# Single-residue variants of a minibinder against Pseudoalteromonas lactoylglutathione lyase

The starting design was a 93-residue minibinder that laid its strands and adjoining loops against strands and loops of lactoylglutathione lyase from Pseudoalteromonas. Every structure and effect reported here was computed rather than measured.

Target sequence: MQVDDIRVFIPCKNYEQSQCFYKALGFKIEDASNDLCVCTFGECTFFLQRYYNKTFAENLMLQLCVLNIDEAYELISNLNGFDIRFEGIKQEPWGSVIYLWGPSGELWHVTELN

Starting binder sequence: SDIRVDLEVIDNDDDTVTVTVTVTVGGVTRTVTATLDKEKARRREIPVISFNITLPPSVVIPEIIMIRLRKGNVIVDIFISPDRKVLVIFHLR

Backbone model:
Amino acid sequence: MQVDDIRVFIPCKNYEQSQCFYKALGFKIEDASNDLCVCTFGECTFFLQRYYNKTFAENLMLQLCVLNIDEAYELISNLNGFDIRFEGIKQEPWGSVIYLWGPSGELWHVTELN
Amino acid sequence: SDIRVDLEVIDNDDDTVTVTVTVTVGGVTRTVTATLDKEKARRREIPVISFNITLPPSVVIPEIIMIRLRKGNVIVDIFISPDRKVLVIFHLR
């Protein structure tokens, strides 16, 4: 088996709100259908679904690798009007991490790797 | 089974790549072309083309169709939706 890619589907409690949130994080949002959009930043791609399952959404754990954790923190801490939660920068043996819960409860480890 | 896609890649002399995607759904064919600039690709600028495709009423797309094509350094993601929208995302690695 030769793996080419992994792409994640994020179920959304409020699809349009999630689109706005990820756009505010700097992703380009392109609708593929009425019920699915593609989020891209460079070669990084994932999906948002107009479909909600609380168990799936709240048990997602994803790593978002960033080039500069302080810039990421500045951006995240200045977001307003989204149903999100985040913690301050934590130092781990592998890098600097911000825990960020998206609008549907999806957990991102926003990480600048050492 | 009723869907065919084709990818044609032409490497130009000016550090650009011309990418032509041909989509056939239910016997209806549409072609789109993008020119990928190697410098813009290094800046993570990604061309995106979308269009509606007119299909006979007998052709039903029950769920979204996701196709990835690769030829050399070119990757194309194609999404064909039940509401007859086609989304094409062009990557140059």

Binder residues I64, M66, F79, L87 and I89 covered a nonpolar patch formed by target F9, A32, L36, V38 and F47. Binder R68, R70 and D77 paired with the target's charged loop residues D4, D5 and R7. Other contacts reached target E30, D31, S33, N34, G42 and E43. Each variant carried one swap in the parent sequence, meaning the best design up to that point.

(1) E63R reversed the charge of a binder loop residue that had no stable contact with the target. Judged against the parent sequence, it conferred essentially no change in predicted binding. R63 also stayed clear of the target, which probably explains the tolerance. Binder I64 lost its contact with target L36 at no apparent cost, and the parent was retained.

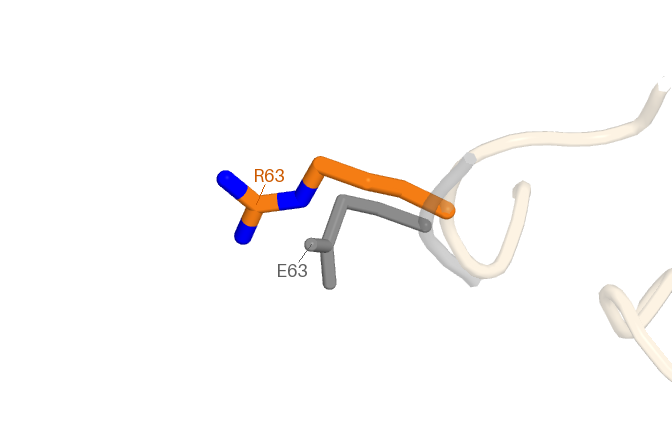
E63R, with the old side chain in gray and the new in orange; target residues, blue in other close-ups, are too distant to be drawn. Only one of the repeated predictions is pictured each time, with dashes for its possible hydrogen bonds; a bond that most other predictions lack is treated as absent in the text.

(2) I46V shortened a binder loop residue that rested against target G42. The prediction placed the variant about level with the parent sequence, and it was not kept. V46 still reached G42, so the extra carbon of isoleucine appeared dispensable.

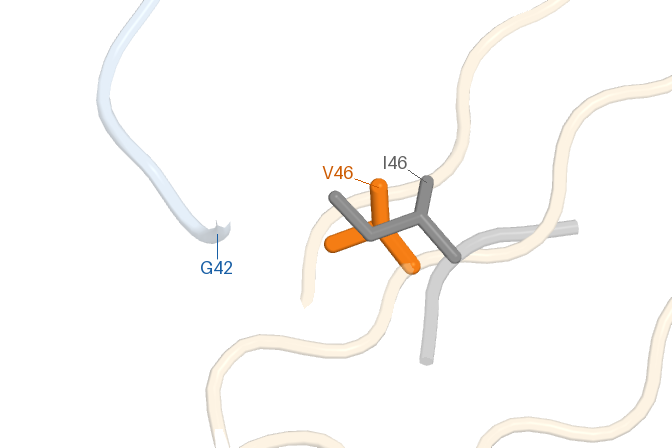
I46V beside target G42.

(3) F79V replaced an aromatic ring on binder strand 6 that lay against target A32, V38 and F47. The swap strongly disfavored predicted binding and was dropped. The variant could not be placed reliably on the target. Valine was probably too short to fill the nonpolar space that the ring had occupied.

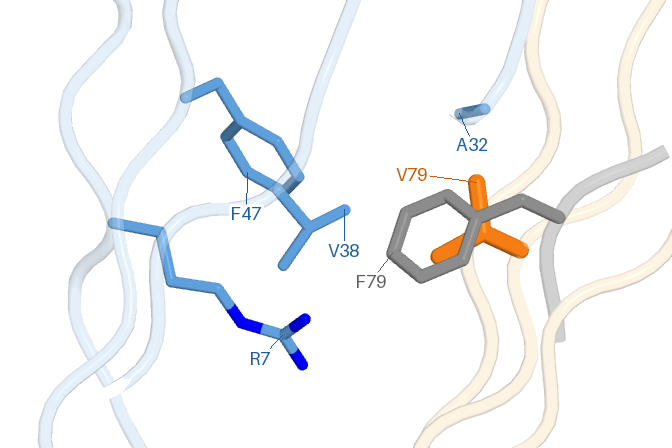
F79V with target R7, A32, V38 and F47.

(4) F79D put a small acidic side chain where the same ring met target A32, V38 and F47. Relative to the parent sequence, it conferred greatly diminished predicted binding and was discarded. No dependable binding arrangement emerged. Beyond the loss of the ring, burying a carboxylate among nonpolar groups would be expected to be costly.

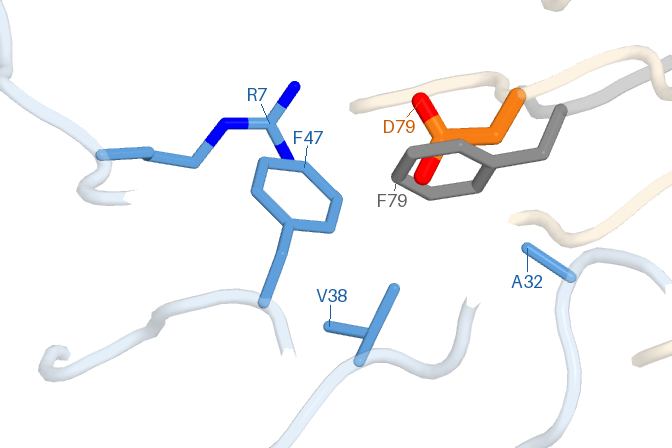
F79D with target R7, A32, V38 and F47.

(5) V48S introduced a hydroxyl on binder strand 4, where valine had leaned against target E30. The calculation ranked the variant above the parent sequence, and it became the new parent. S48 hydrogen-bonded to target K28 and E30, and the backbone of binder I46 gained a hydrogen bond to K28, although binder I64 lost contact with target L36. A small polar group probably suited these charged neighbors better than a hydrocarbon did.

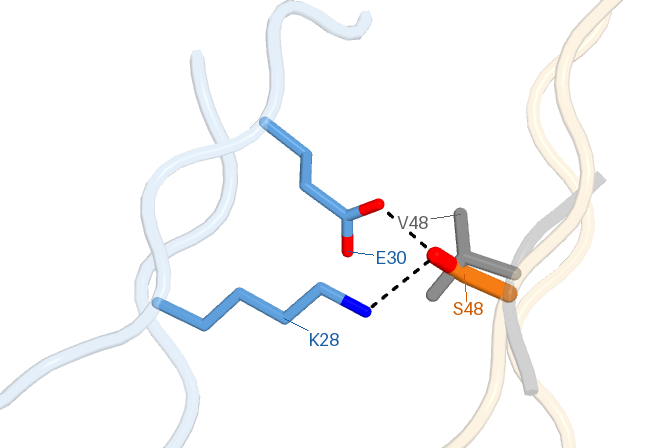
V48S near target K28 and E30.

(6) S48T added a methyl group to the serine that bonded to target K28 and E30. The swap disfavored modelled binding, so serine stayed. T48 preserved the hydrogen bonds and also pressed against K28 and E30, so the contacts alone did not explain the decline. Threonine and valine both branch at the beta carbon, a shape that may fit this site less well.

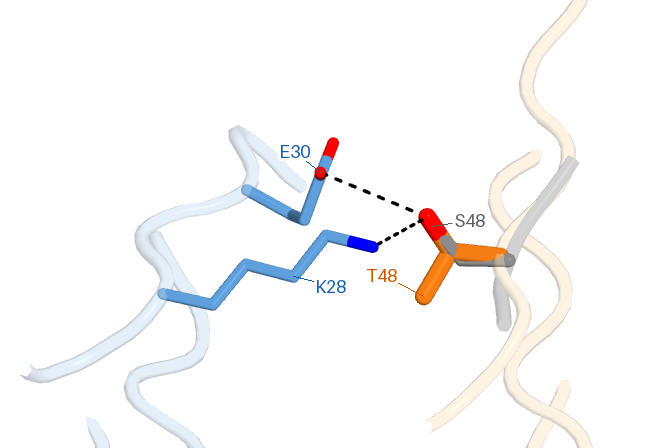
S48T near target K28 and E30.

(7) R44G removed a binder loop side chain that, in this parent, lay against target F41 and G42. Compared with the parent sequence, it conferred no clear change in predicted binding and was not adopted. G44 formed a hydrogen bond between its own backbone and that of target G42, which may have offset the lost packing.

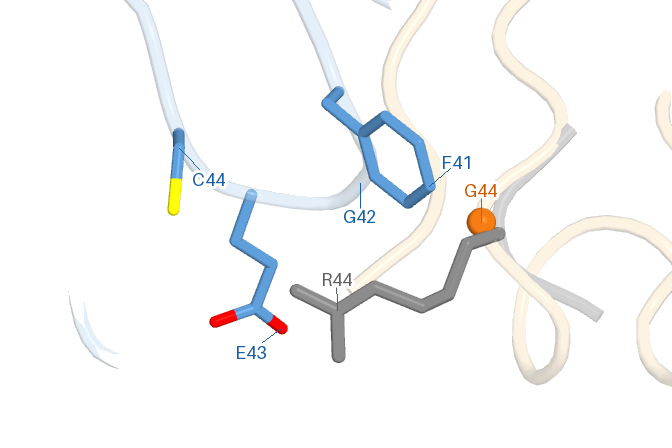
R44G beside target F41, G42, E43 and C44.

(8) L87K placed a positive charge on binder strand 7, where leucine touched target E30 and A32. The prediction put the variant far below the parent sequence, and it was rejected. K87 stayed against E30 and formed a salt bridge with it but no longer touched A32, while binder R93 gained a salt bridge to target D5. The new ion pairs apparently could not replace the nonpolar fit of leucine.

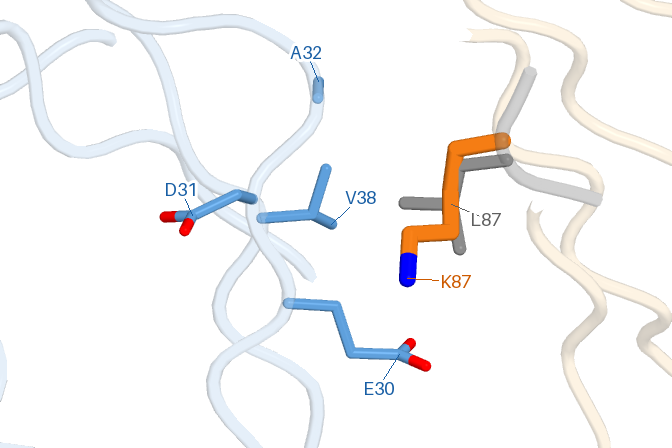
L87K with target E30, D31, A32 and V38.

(9) F79M exchanged the ring that contacted target A32, V38 and F47 for a flexible nonpolar chain. This swap strongly disfavored computed binding and was not kept. M79 reached A32 and V38 but not F47, and binder I46 picked up a contact with target T40. Nonpolar character alone seemed insufficient, pointing to a need for the ring's shape and its contact with F47.

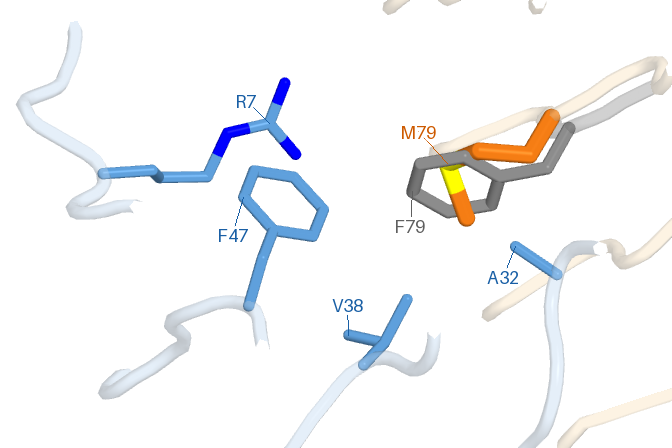
F79M with target R7, A32, V38 and F47.

(10) M66A truncated a side chain on binder strand 5 that nestled against target F9 and F47. Judged against the parent sequence, it conferred much weaker predicted binding, and methionine was retained. The position of the variant on the target was uncertain. Alanine probably left a gap over the aromatic rings that the long, pliable methionine had covered.

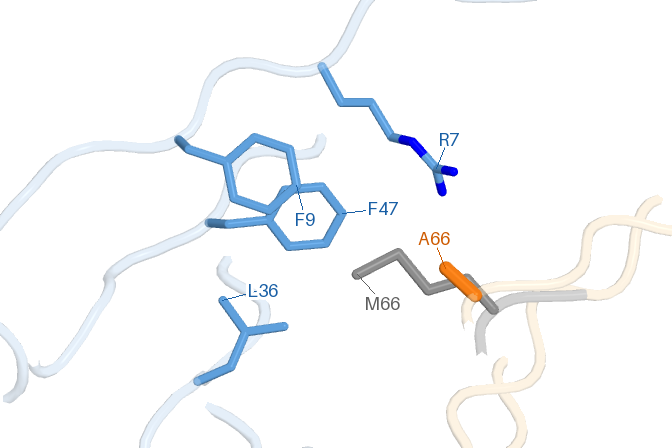
M66A with target R7, F9, L36 and F47.

(11) D83S altered a binder loop residue that, in this parent, lay against target N34 and hydrogen-bonded to its side chain and backbone. The calculation left the variant roughly level with the parent sequence, which was retained. S83 made no persistent target contact, suggesting that the interactions of aspartate had brought little net benefit.

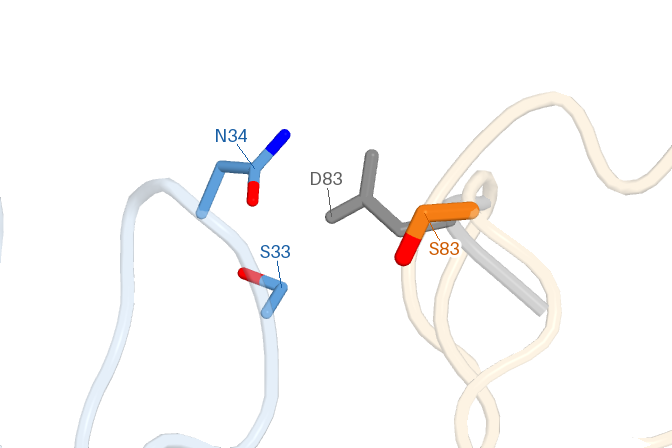
D83S near target S33 and N34.

(12) R70H replaced an arginine on binder strand 5 that formed a salt bridge with target D4. The swap had a broadly neutral influence on predicted binding and was not carried forward. H70 hydrogen-bonded to D4, so a polar partner appeared to serve about as well as a full ion pair.

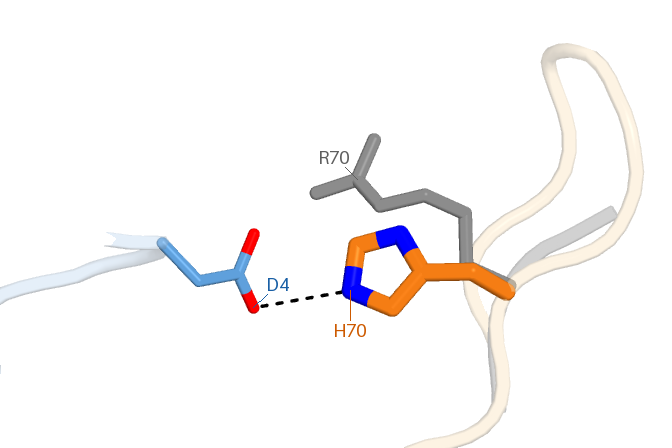
R70H facing target D4.

(13) R68K changed a residue on binder strand 5 that formed salt bridges with target D4 and D5, rested on D5 and sat near the like charge of target R7. Relative to the parent sequence, it conferred improved predicted binding and was carried forward with V48S. K68 kept the salt bridges but no longer pressed on D5 or lay close to R7. The more compact charged group of lysine probably preserved the attraction while easing the repulsion.

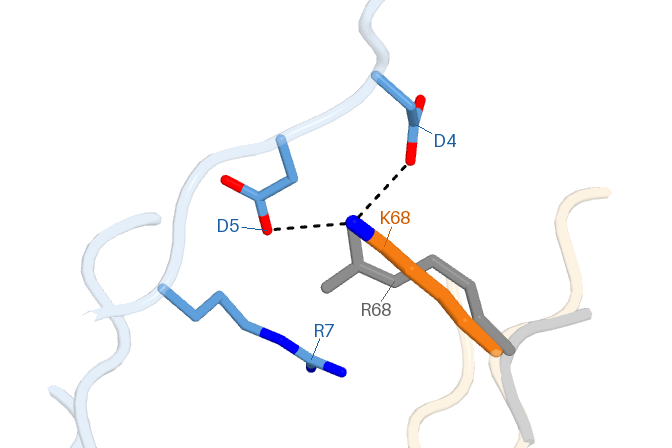
R68K facing target D4, D5 and R7.

(14) I46Q put a polar side chain on the binder loop residue that touched target G42 and bonded through its backbone to target K28. The prediction placed the variant about even with the parent sequence, and it was not adopted. Q46 had no lasting target contact, and binder R44 and M66 lost their contacts with target G42 and F47, respectively. The backbone of binder S48 now bonded to K28, and binder S50 took over from S48 in bonding to target E30. These gains and losses may have balanced.

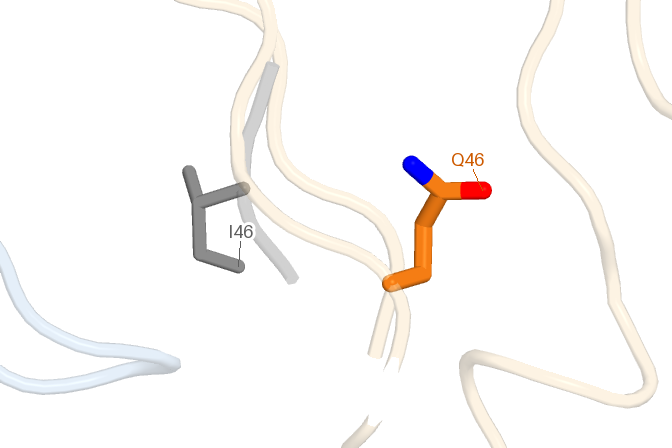
I46Q, with the old binder superposed on the new pose and no target residue near enough to be drawn.

(15) L87R substituted a long, positively charged side chain for the leucine against target E30 and A32. The swap strongly disfavored modelled binding and was discarded. R87 lay along target D31, A32 and S33 and hydrogen-bonded to the A32 backbone. Binder I89 gained contact with target E30, and binder R93 paired with target D5. However, binder M66 left target F47, and binder D83 and K85 lost their hydrogen bonds to target N34 and D31, respectively. As with lysine, a long charged chain seemed a poor match for the space that leucine filled.

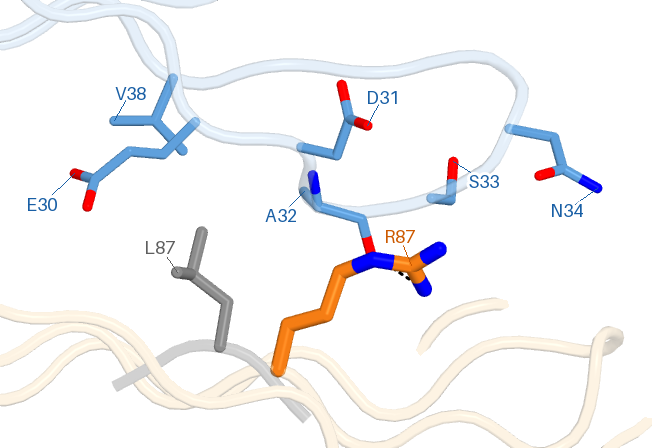
L87R with target E30, D31, A32, S33, N34 and V38.

(16) D83E lengthened the acidic binder loop residue that, in this parent, hydrogen-bonded only to the side chain of target N34. Compared with the parent sequence, it conferred improved predicted binding and joined V48S and R68K in the new parent. E83 lay against N34 and bonded to both its side chain and its backbone. The longer reach may have allowed better geometry. The contacts were an incomplete explanation, however, because aspartate had made the same ones in an earlier parent without outperforming serine.

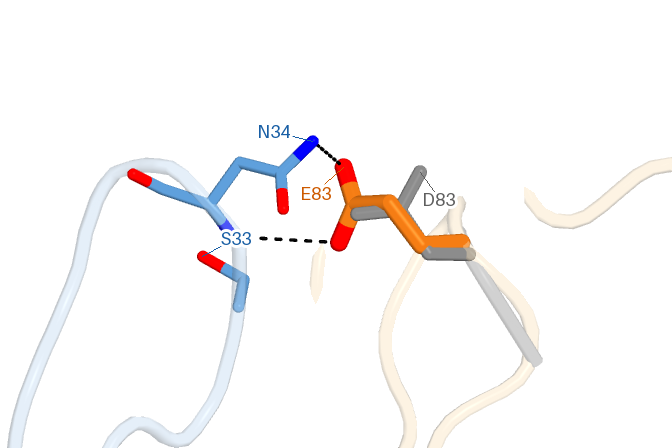
D83E near target S33 and N34.

(17) I75V trimmed a residue on binder strand 6 that did not consistently touch the target. The calculation ranked the variant about level with the parent sequence, which was kept. V75 likewise made no stable contact, consistent with a position outside the interface.

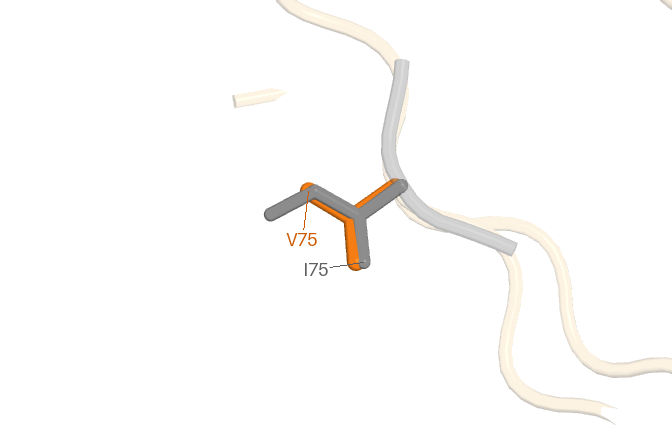
I75V, with no target residue close enough to be shown.

(18) D37N removed a charge from binder strand 3, at a position with no regular target partner. The swap had an essentially neutral influence on predicted binding and was not retained. N37 did not engage the target either, so this charge probably mattered little to the interface.

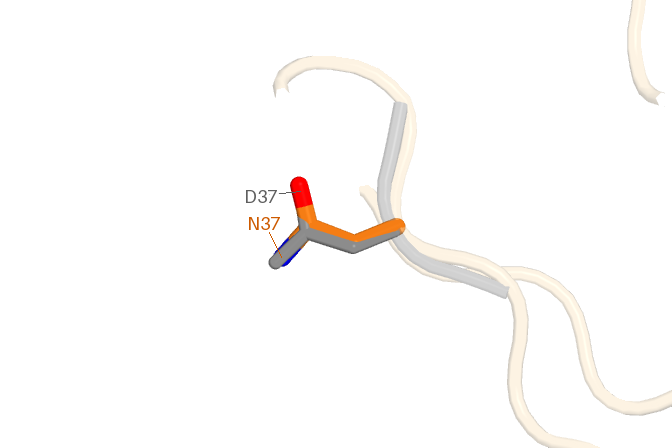
D37N, with no target residue near enough to appear.

(19) F79S put a small hydroxyl side chain in place of the ring spanning target A32, V38 and F47. Judged against the parent sequence, it conferred greatly diminished predicted binding and was rejected. S79 only grazed A32. Lost coverage of the nonpolar patch was the likely cause, in line with the valine, aspartate and methionine variants.

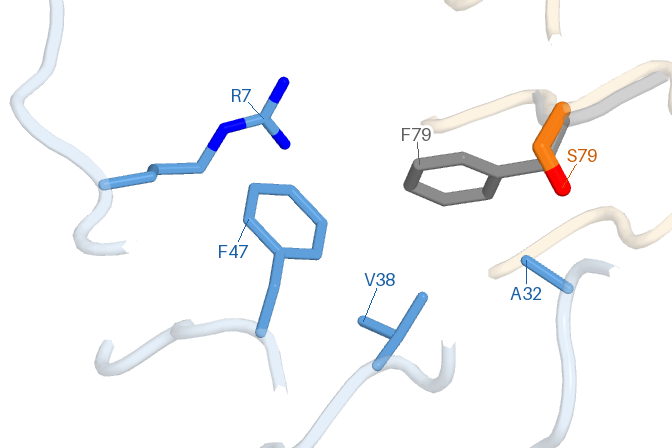
F79S with target R7, A32, V38 and F47.

The best design overall was variant 16, which combined V48S, R68K and D83E. Its interface was modelled with confidence, and its predicted binding ranked far above that of the starting design.

Final binder sequence: SDIRVDLEVIDNDDDTVTVTVTVTVGGVTRTVTATLDKEKARRREIPSISFNITLPPSVVIPEIIMIKLRKGNVIVDIFISPERKVLVIFHLR

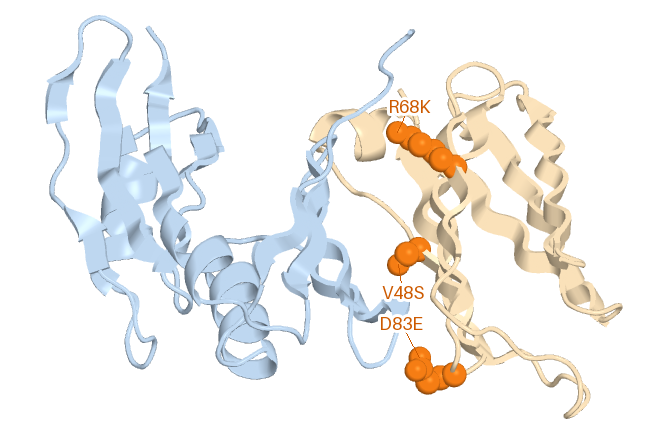
The final complex, with the target in pale blue, the binder in pale orange and the side chains changed by V48S, R68K and D83E as orange spheres.

Against this target, the predictions favored a closely fitted nonpolar center carried by binder positions 79, 66 and 87. Position 79 called for phenylalanine over target A32, V38 and F47, position 66 for a long nonpolar side chain such as methionine against target F9 and F47, and position 87 for leucine beside target E30 and A32. Around that center they favored polar side chains of a particular size: serine at 48 for target K28 and E30, lysine at 68 to pair with target D4 and D5 while staying clear of R7, and glutamate at 83 for target N34. Binder positions 37, 44, 46, 63, 70 and 75 tolerated the swaps tried. The changes to avoid, according to the predictions, were removing the ring at 79, truncating 66, placing a beta-branched residue at 48, and introducing a long, positively charged side chain at 87, even when it added a salt bridge.